# Side-chain preferences of a minibinder for a DUF86 protein

The target is a DUF86 domain-containing protein from the Bacteroidota/Chlorobiota group.

Target sequence: MLERLFKLETNIGELEKFQQKYQIDDLKNDLQVQWILRYGLFESIQIVIDISCHLAAKYNLGNAQTYSDCISLLKKEKYLSGEISERLLGMIGLRNILIHEYVAVDIGMLFGLLNHLDDFRQFASEIKDVV

Starting binder sequence: MSQEDREMEAFLRAPAGRIIRRAFRRYRGGPLTDAEVREVEREFRAAGLTFSPELILLNMILIKRYLRRRARRRR

Predicted starting complex, target first:
């Protein structure tokens, strides 16, 4: 499980480098650049899900039938703060957008999410001692 | 029901999802309007929800799409 935390930190760093290297016009003109953004965000959200569901099972916090249940169980049992839990629940929906390329989503809105990468860091900080 | 649908139903029961769904019930549909977005942003602030504007908009798009799909299945 610590390996997945290292991967998440690596992904956040790569997304920060991406944000510094590209502007929104670069994304609009280059499909390969859009793929990097989409996959970087997707993988980061998936790691949060994987860690969350692993922890819910490890500590026997309850039955999780959805990825959202995993986050909610961690919130209920005080492994995650309420504020970050709510934002992470909103990000699980984005995972579905990111895996369906046929869904028309403004790439600028996805690029704007890079201003909020601290949500992933906050998650890692809150659960690092229990992984 | 698909995994994606179960995820969306779970979110609709959370505070953020309830606010967004309530805004859509007040408006008759169509594209997202500035009024809908401003109302949701205001209610998020009042509820202490600290979503970024981008996260709010993306979730509103997702929920509107999901509710349309759900309505078609109930025909």
């Amino acid at each position: 499980m610590l390996e997945r935390l290292f991967k998440l930190e690596t992904n956040i760093g790569e997304l920060e480098k991406f944000q510094q290297k590209y502007q929104i016009d670069d994304l609009k003109n280059d499909l390969q650049v859009q793929w990097i953004l989409r996959y970087g965000l997707f993988e980061s959200i998936q790691i949060v899900i994987d860690i969350s569901c692993h922890l819910a099972a490890k500590y026997n916090l309850g039955n999780a039938q959805t990825y959202s249940d995993c986050i909610s169980l961690l919130k209920k049992e005080k492994y995650l703060s309420g504020e970050i839990s709510e934002r992470l629940l909103g990000m699980i929906g984005l995972r579905n957008i990111l895996i369906h390329e046929y869904v028309a989503v403004d790439i600028g809105m996805l690029f704007g999410l890079l201003n909020h990468l601290d949500d992933f860091r906050q998650f890692a900080s809150e659960i690092k001692d229990v992984v | 029901m698909s995994q994606e649908d179960r995820e969306m139903e779970a979110f609709l029961r959370a505070p953020a999802g309830r606010i967004i769904r309530r805004a859509f019930r007040r408006y008759r549909g169509g594209p997202l309007t500035d009024a809908e977005v401003r109302e949701v942003e205001r209610e998020f602030r009042a509820a202490g929800l600290t979503f970024s504007p981008e996260l709010i908009l993306l979730n509103m798009i997702l929920i509107k799409r999901y509710l349309r799909r759900r309505a078609r299945r109930r025909r």

All structures and binding effects described here are predicted by computation, and none has been measured.

## The central patch and its flanks

The binder substitutions F51K, L55F and N59Q are together predicted to be very harmful. In the parent (the best design so far, here the starting binder), F51 lies against target E86 and R87, L55 meets R87 and M91, and N59 hydrogen-bonds to the G90 backbone. The mutant has no reliable pose. A positive charge near R87 or extra bulk on helix 4 could be responsible.

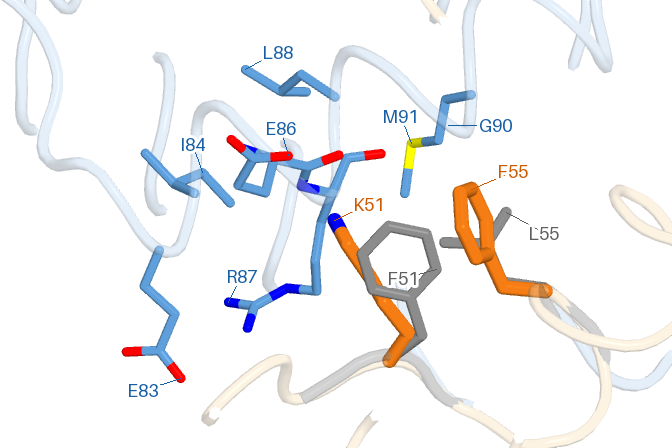
L55F and F51K on the parent's pose near target E86, R87 and M91, with old side chains gray, new ones orange and target residues blue. These views use one predicted model apiece and draw its polar contacts as dashes; the discussion ignores those that don't recur across predictions.

Combining Q3A, F11M and N59T is also predicted to do severe harm, leaving the binding mode uncertain. Binder Q3 only grazes the target, but F11 covers target L89 and G90. Methionine lacks its flat ring, and threonine may be too short to replace the hydrogen bond from N59.

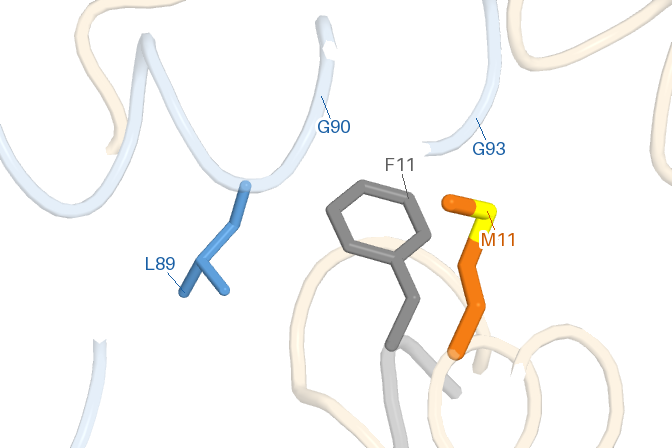
F11M beside target L89, G90 and G93.

Q3E, E4D and E54H give a mutant predicted to be much worse, again without a dependable pose. Binder E4 had hydrogen-bonded to target H100, and E54 had rested on G112. Aspartate shortens the reach at position 4, while histidine replaces a flexible acid with a ring at 54.

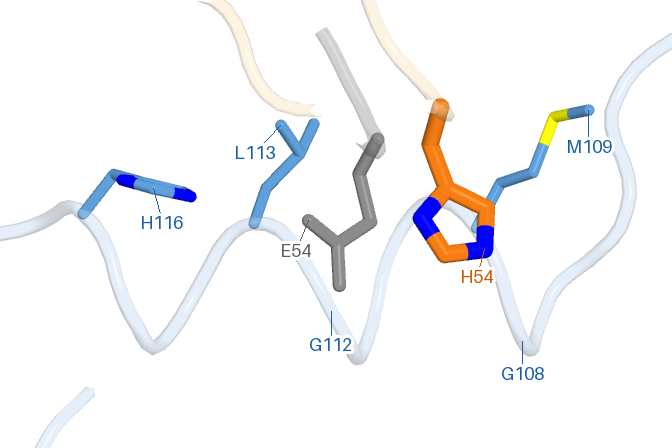
E54H near target G112, L113 and H116.

A large harmful effect is predicted for E7R with A14T and P15K. Binder A14 and P15 sit near target E86, while E7 hydrogen-bonds to the S68 side chain and the backbone of Y67 and S68. No convincing complex forms, plausibly because arginine cannot accept hydrogen bonds as a carboxylate does.

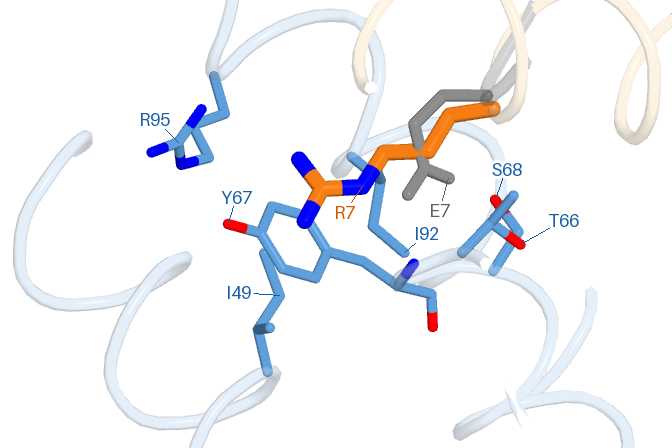
E7R on the parent's pose, by target T66, Y67 and S68.

E4I alone is predicted to be harmful. The binder's glutamate had met target N96 and H100, and the mutant cannot be placed with confidence. This polar site probably suits a long, polar side chain better than a branched hydrocarbon.

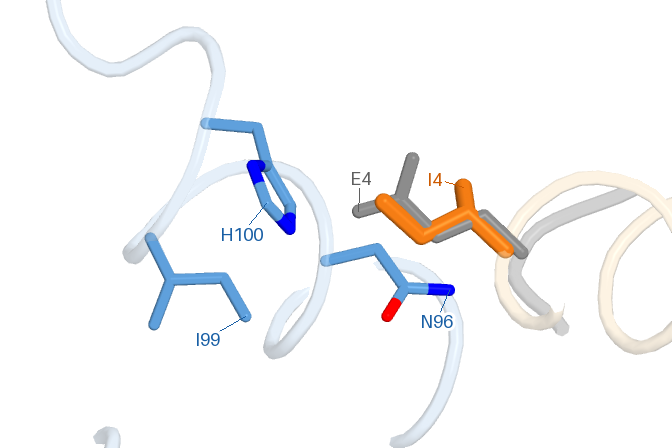
E4I next to target N96 and H100.

## The binder loop before helix 4

F51Y is predicted to be helpful, and this mutant becomes the parent. The ring still lies against target E86 and R87, but the residue now also touches G90 and hydrogen-bonds to the backbone of E86 and G90. The added hydroxyl is the only chemical difference, so it presumably ties the ring to the exposed main chain of this target helix.

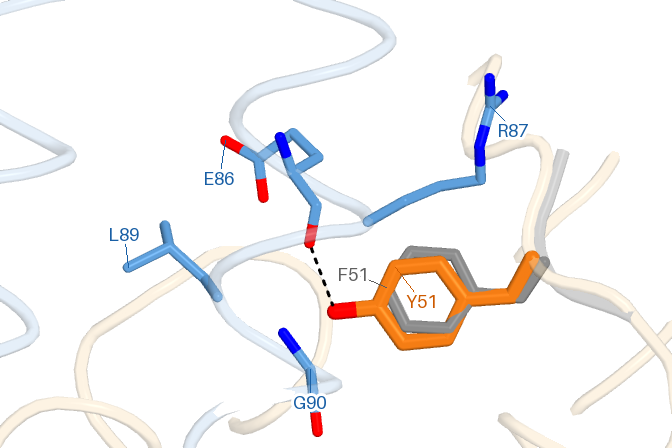
F51Y against target E86, R87 and G90.

Y51W, E54S and L55A together are predicted to be strongly harmful, and no trustworthy pose remains. Tryptophan lacks the tyrosine hydroxyl. Serine is probably too short for the hydrogen bond from binder E54 to target H116, and alanine offers little to R87, M91 and L94, which L55 had covered.

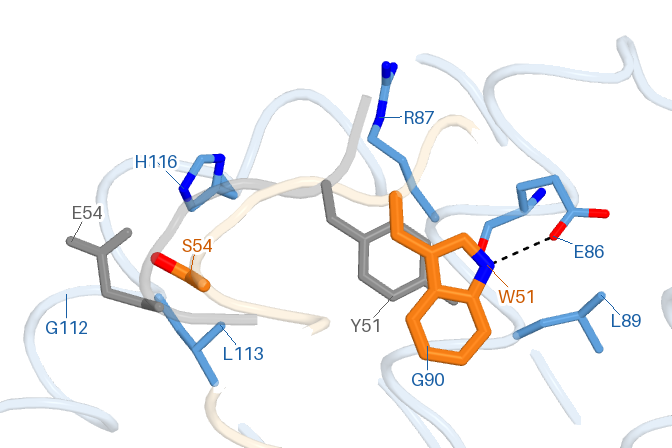
Y51W and E54S with target E86, R87, G90 and H116.

For Q3I, P15Y and R65W, the prediction is again serious harm. In the parent, binder Q3 and P15 make only glancing contact, and R65 leans on target V103. The new aromatic rings might crowd the interface or disturb the binder's fold, but with the pose unresolved, the contacts offer no clear explanation.

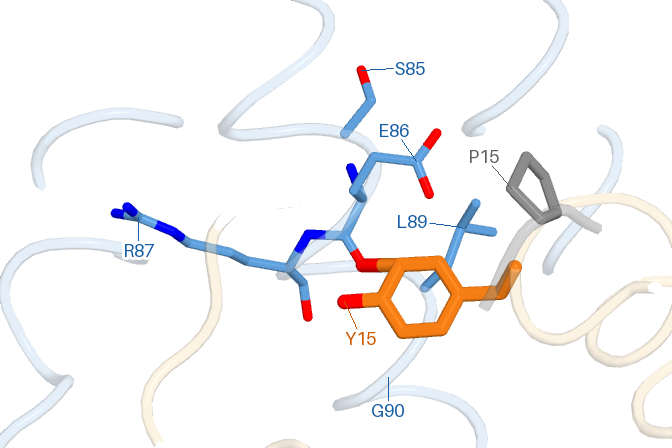
P15Y near target S85, E86 and R87.

E4K, M8W and S52F are predicted to be very helpful, and all are carried forward. In this loop, serine had touched only target H116, whereas F52 spreads across R87, M91, L113 and H116. Binder K4 keeps contact with N96 but gives up the hydrogen bond to H100, and W8, like M8, makes no consistent contact. The backbones of binder A16 and T50 gain hydrogen bonds to E86 and R87, respectively. Broader coverage by F52 is an attractive explanation, although no mutant isolates it.

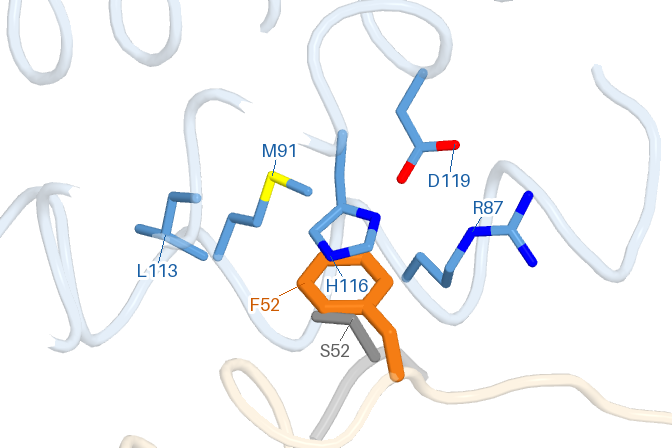
S52F among target R87, M91, L113 and H116.

## Helix 4 and the surrounding contacts

On its own, L62K is predicted to be highly harmful. The binder's leucine had lain over target G93, L94 and I97, of which lysine retains only I97. Farther away, binder P15 and A16 lose contact with E86. A long, charged side chain seems poorly accommodated on this largely nonpolar surface.

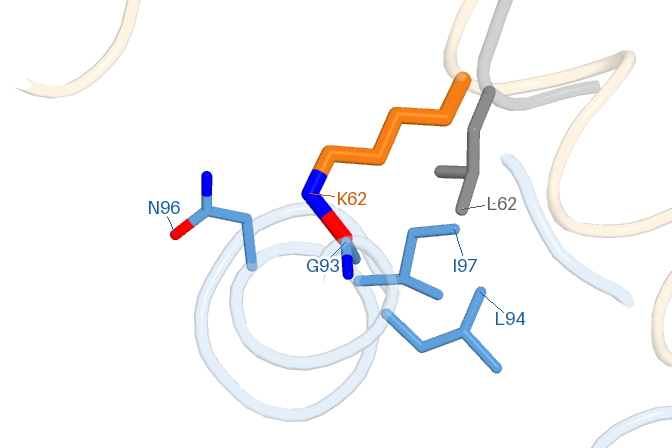
L62K facing target G93, L94 and I97.

The mutant carrying I20L, L57Q and I61V is predicted to benefit and replaces the parent. Binder position 20 has no lasting target contact before or after. Q57 keeps the contact with target M109, while the smaller V61 leaves M109 and just brushes A104. Binder F52 shifts from M91 and L113 toward D119, and E54 gains L113. These rearrangements do not readily explain the gain.

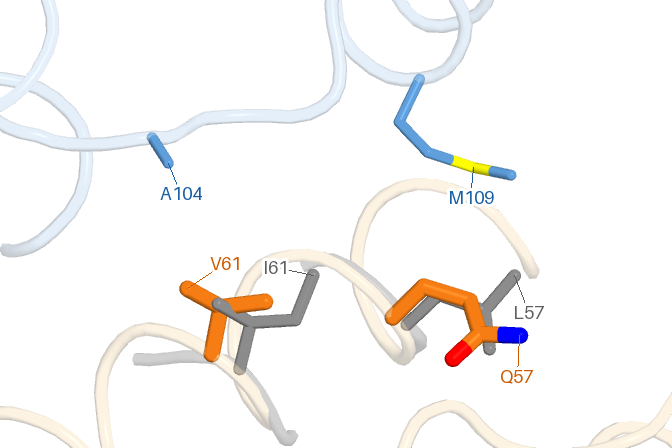
I61V and L57Q near target A104 and M109.

E7R, A10Q and F52T are predicted to be markedly harmful, with no credible pose. They remove the binder's carboxylate at target Y67 and S68, enlarge the alanine facing T66, and take away the ring spanning R87, H116 and D119. Any of these could contribute.

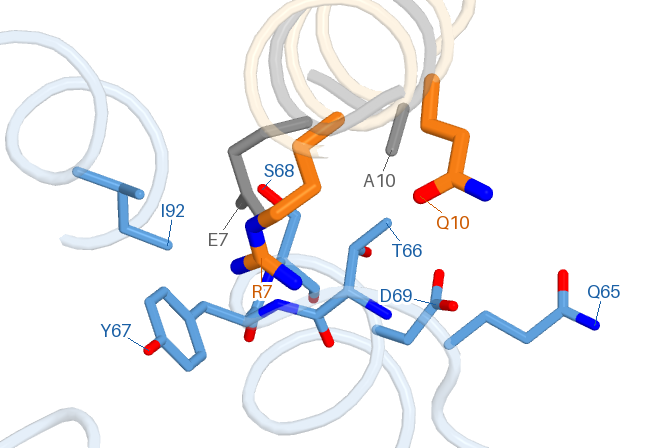
E7R and A10Q on the parent's pose, near target T66, Y67 and S68.

Severe harm is predicted for the single substitution Y51I, which leaves the binder without a well-defined pose. Isoleucine has neither the ring that lay along target E86 and R87 nor a hydroxyl for the E86 and G90 backbone. Hydrophobicity alone is apparently insufficient here.

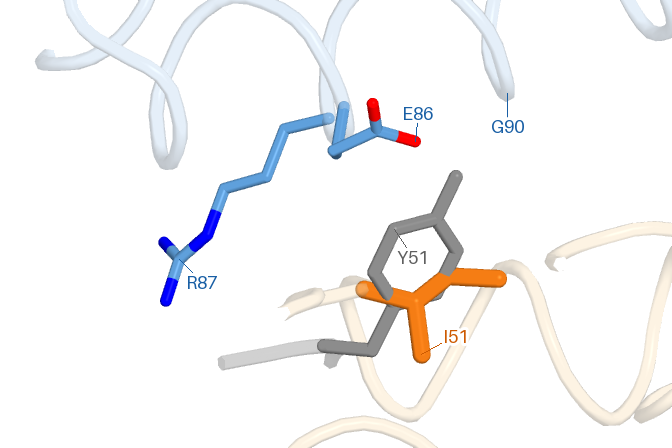
Y51I beside target E86, R87 and G90.

K4I, E7D and L62R are jointly predicted to be very harmful. Binder position 4 remains marginal, and D7 preserves the hydrogen bonds to target Y67 and S68, though it loses contact with I92. R62 keeps G93 but loses L94 and I97. The resemblance to L62K makes the arginine a suspect, without clearing the other substitutions.

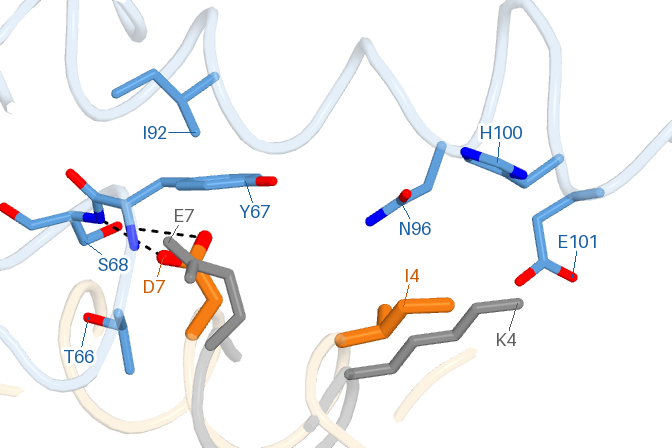
E7D and K4I near target Y67, S68, N96 and H100.

G30P, E41Q and L62G are predicted to be helpful and pass into the parent. Binder positions 30 and 41 make no persistent target contact, and G62 scarcely reaches target I97. Meanwhile, binder W8 gains contact with N96, and K4 meets H100 and hydrogen-bonds to N96 through its backbone, although L58 and R65 lose contacts. Removing the leucine may let helix 1 settle closer, or the distant substitutions may help the fold. Either way, leucine appears dispensable at 62.

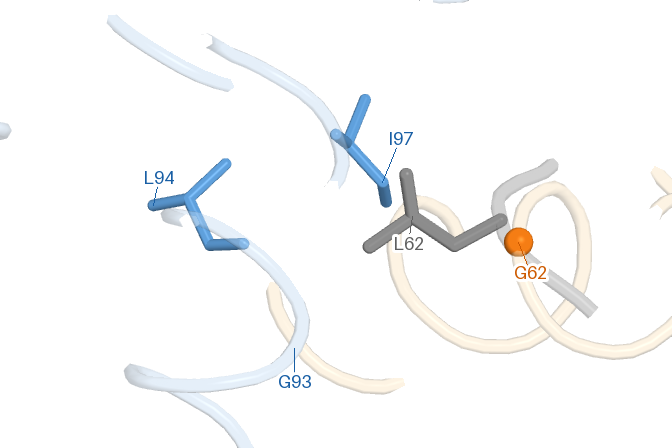
L62G opposite target G93, L94 and I97.

## Helix 1 and the start of helix 4

F11N is predicted to be harmless but no improvement, so the parent keeps F11. The phenylalanine packs against target L89 and G90, whereas asparagine hydrogen-bonds to S68 and the L89 backbone. The polar contacts seem to compensate for the lost ring.

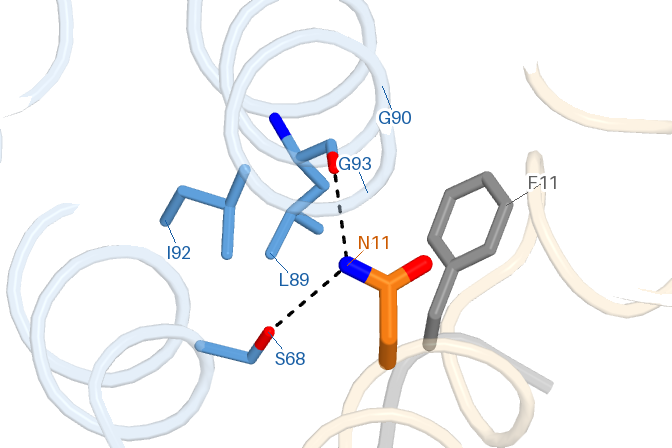
F11N among target S68, L89 and G90.

With E7R, F52L and E54N, the predicted effect is strongly harmful and the pose becomes indeterminate. The binder loses its acid at target Y67 and S68, its ring at R87 and H116, and the glutamate that hydrogen-bonded to H116. Every E7R mutant so far fares badly, but always alongside other substitutions.

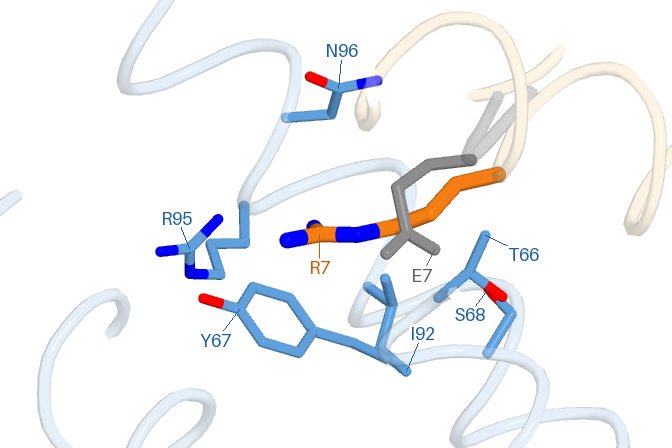
E7R on the parent's pose, beside target Y67, S68 and I92.

A14N, E54L and L58K are predicted to do great harm, and the binder adopts a different pose. N14 packs against target E86, which alanine had only skimmed. L54 retains M109 and L113 but loses the hydrogen bond to H116, and K58 leaves M109 and L113 for I97. Placing a charge on that hydrophobic patch may drive the rearrangement.

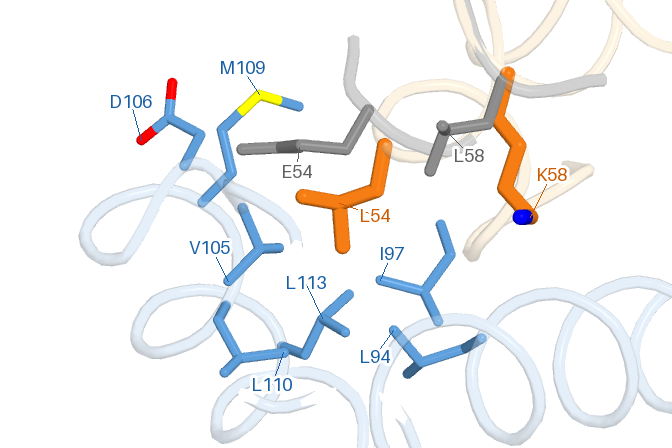
E54L and L58K near target I97, M109 and L113, with the parent laid onto the mutant's pose.

## What the target favors

The best design carries E4K, M8W, I20L, G30P, E41Q, F51Y, S52F, L57Q, I61V and L62G. It is predicted to be far better than the starting binder, and its interface is modelled with confidence.

Final binder sequence: MSQKDREWEAFLRAPAGRILRRAFRRYRGPPLTDAEVREVQREFRAAGLTYFPELIQLNMVGIKRYLRRRARRRR

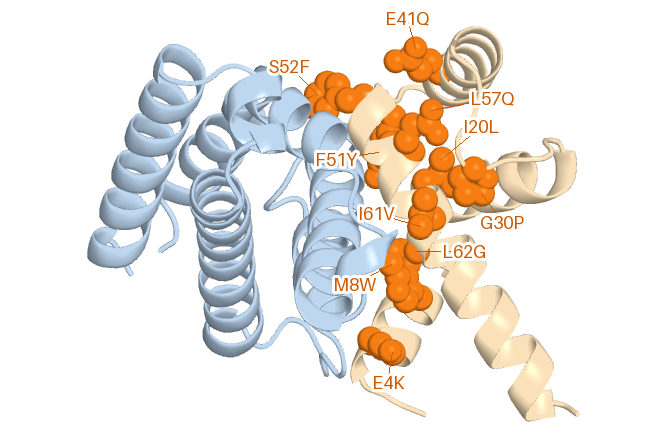
The final complex, with the target pale blue, the binder pale orange and side chains that differ from the start as orange spheres.

The predictions most clearly favor tyrosine at binder position 51, with its ring on target E86 and R87 and hydrogen bonds to the E86 and G90 backbone. Evidence from combined substitutions supports phenylalanine at 52 against R87 and H116, glutamate at 54 for H116, and leucines at 55 and 58 over M91, M109 and L113. Binder N59 supplies an amide to the G90 backbone, and R65 and R69 form salt bridges with target E101.

On helix 1, the models favor glutamate at 7 for target Y67 and S68, and a long, polar residue at 4. Binder W8 ends up against G93, N96 and I97, while position 11 accepts either phenylalanine or asparagine.

Isoleucine at 4 or 51 and lysine at 62 are each predicted to be harmful alone, whereas glycine at 62 is compatible with the best design. Arginine at 7 or 62 and lysine at 58 also look worth avoiding, though their individual effects remain unresolved.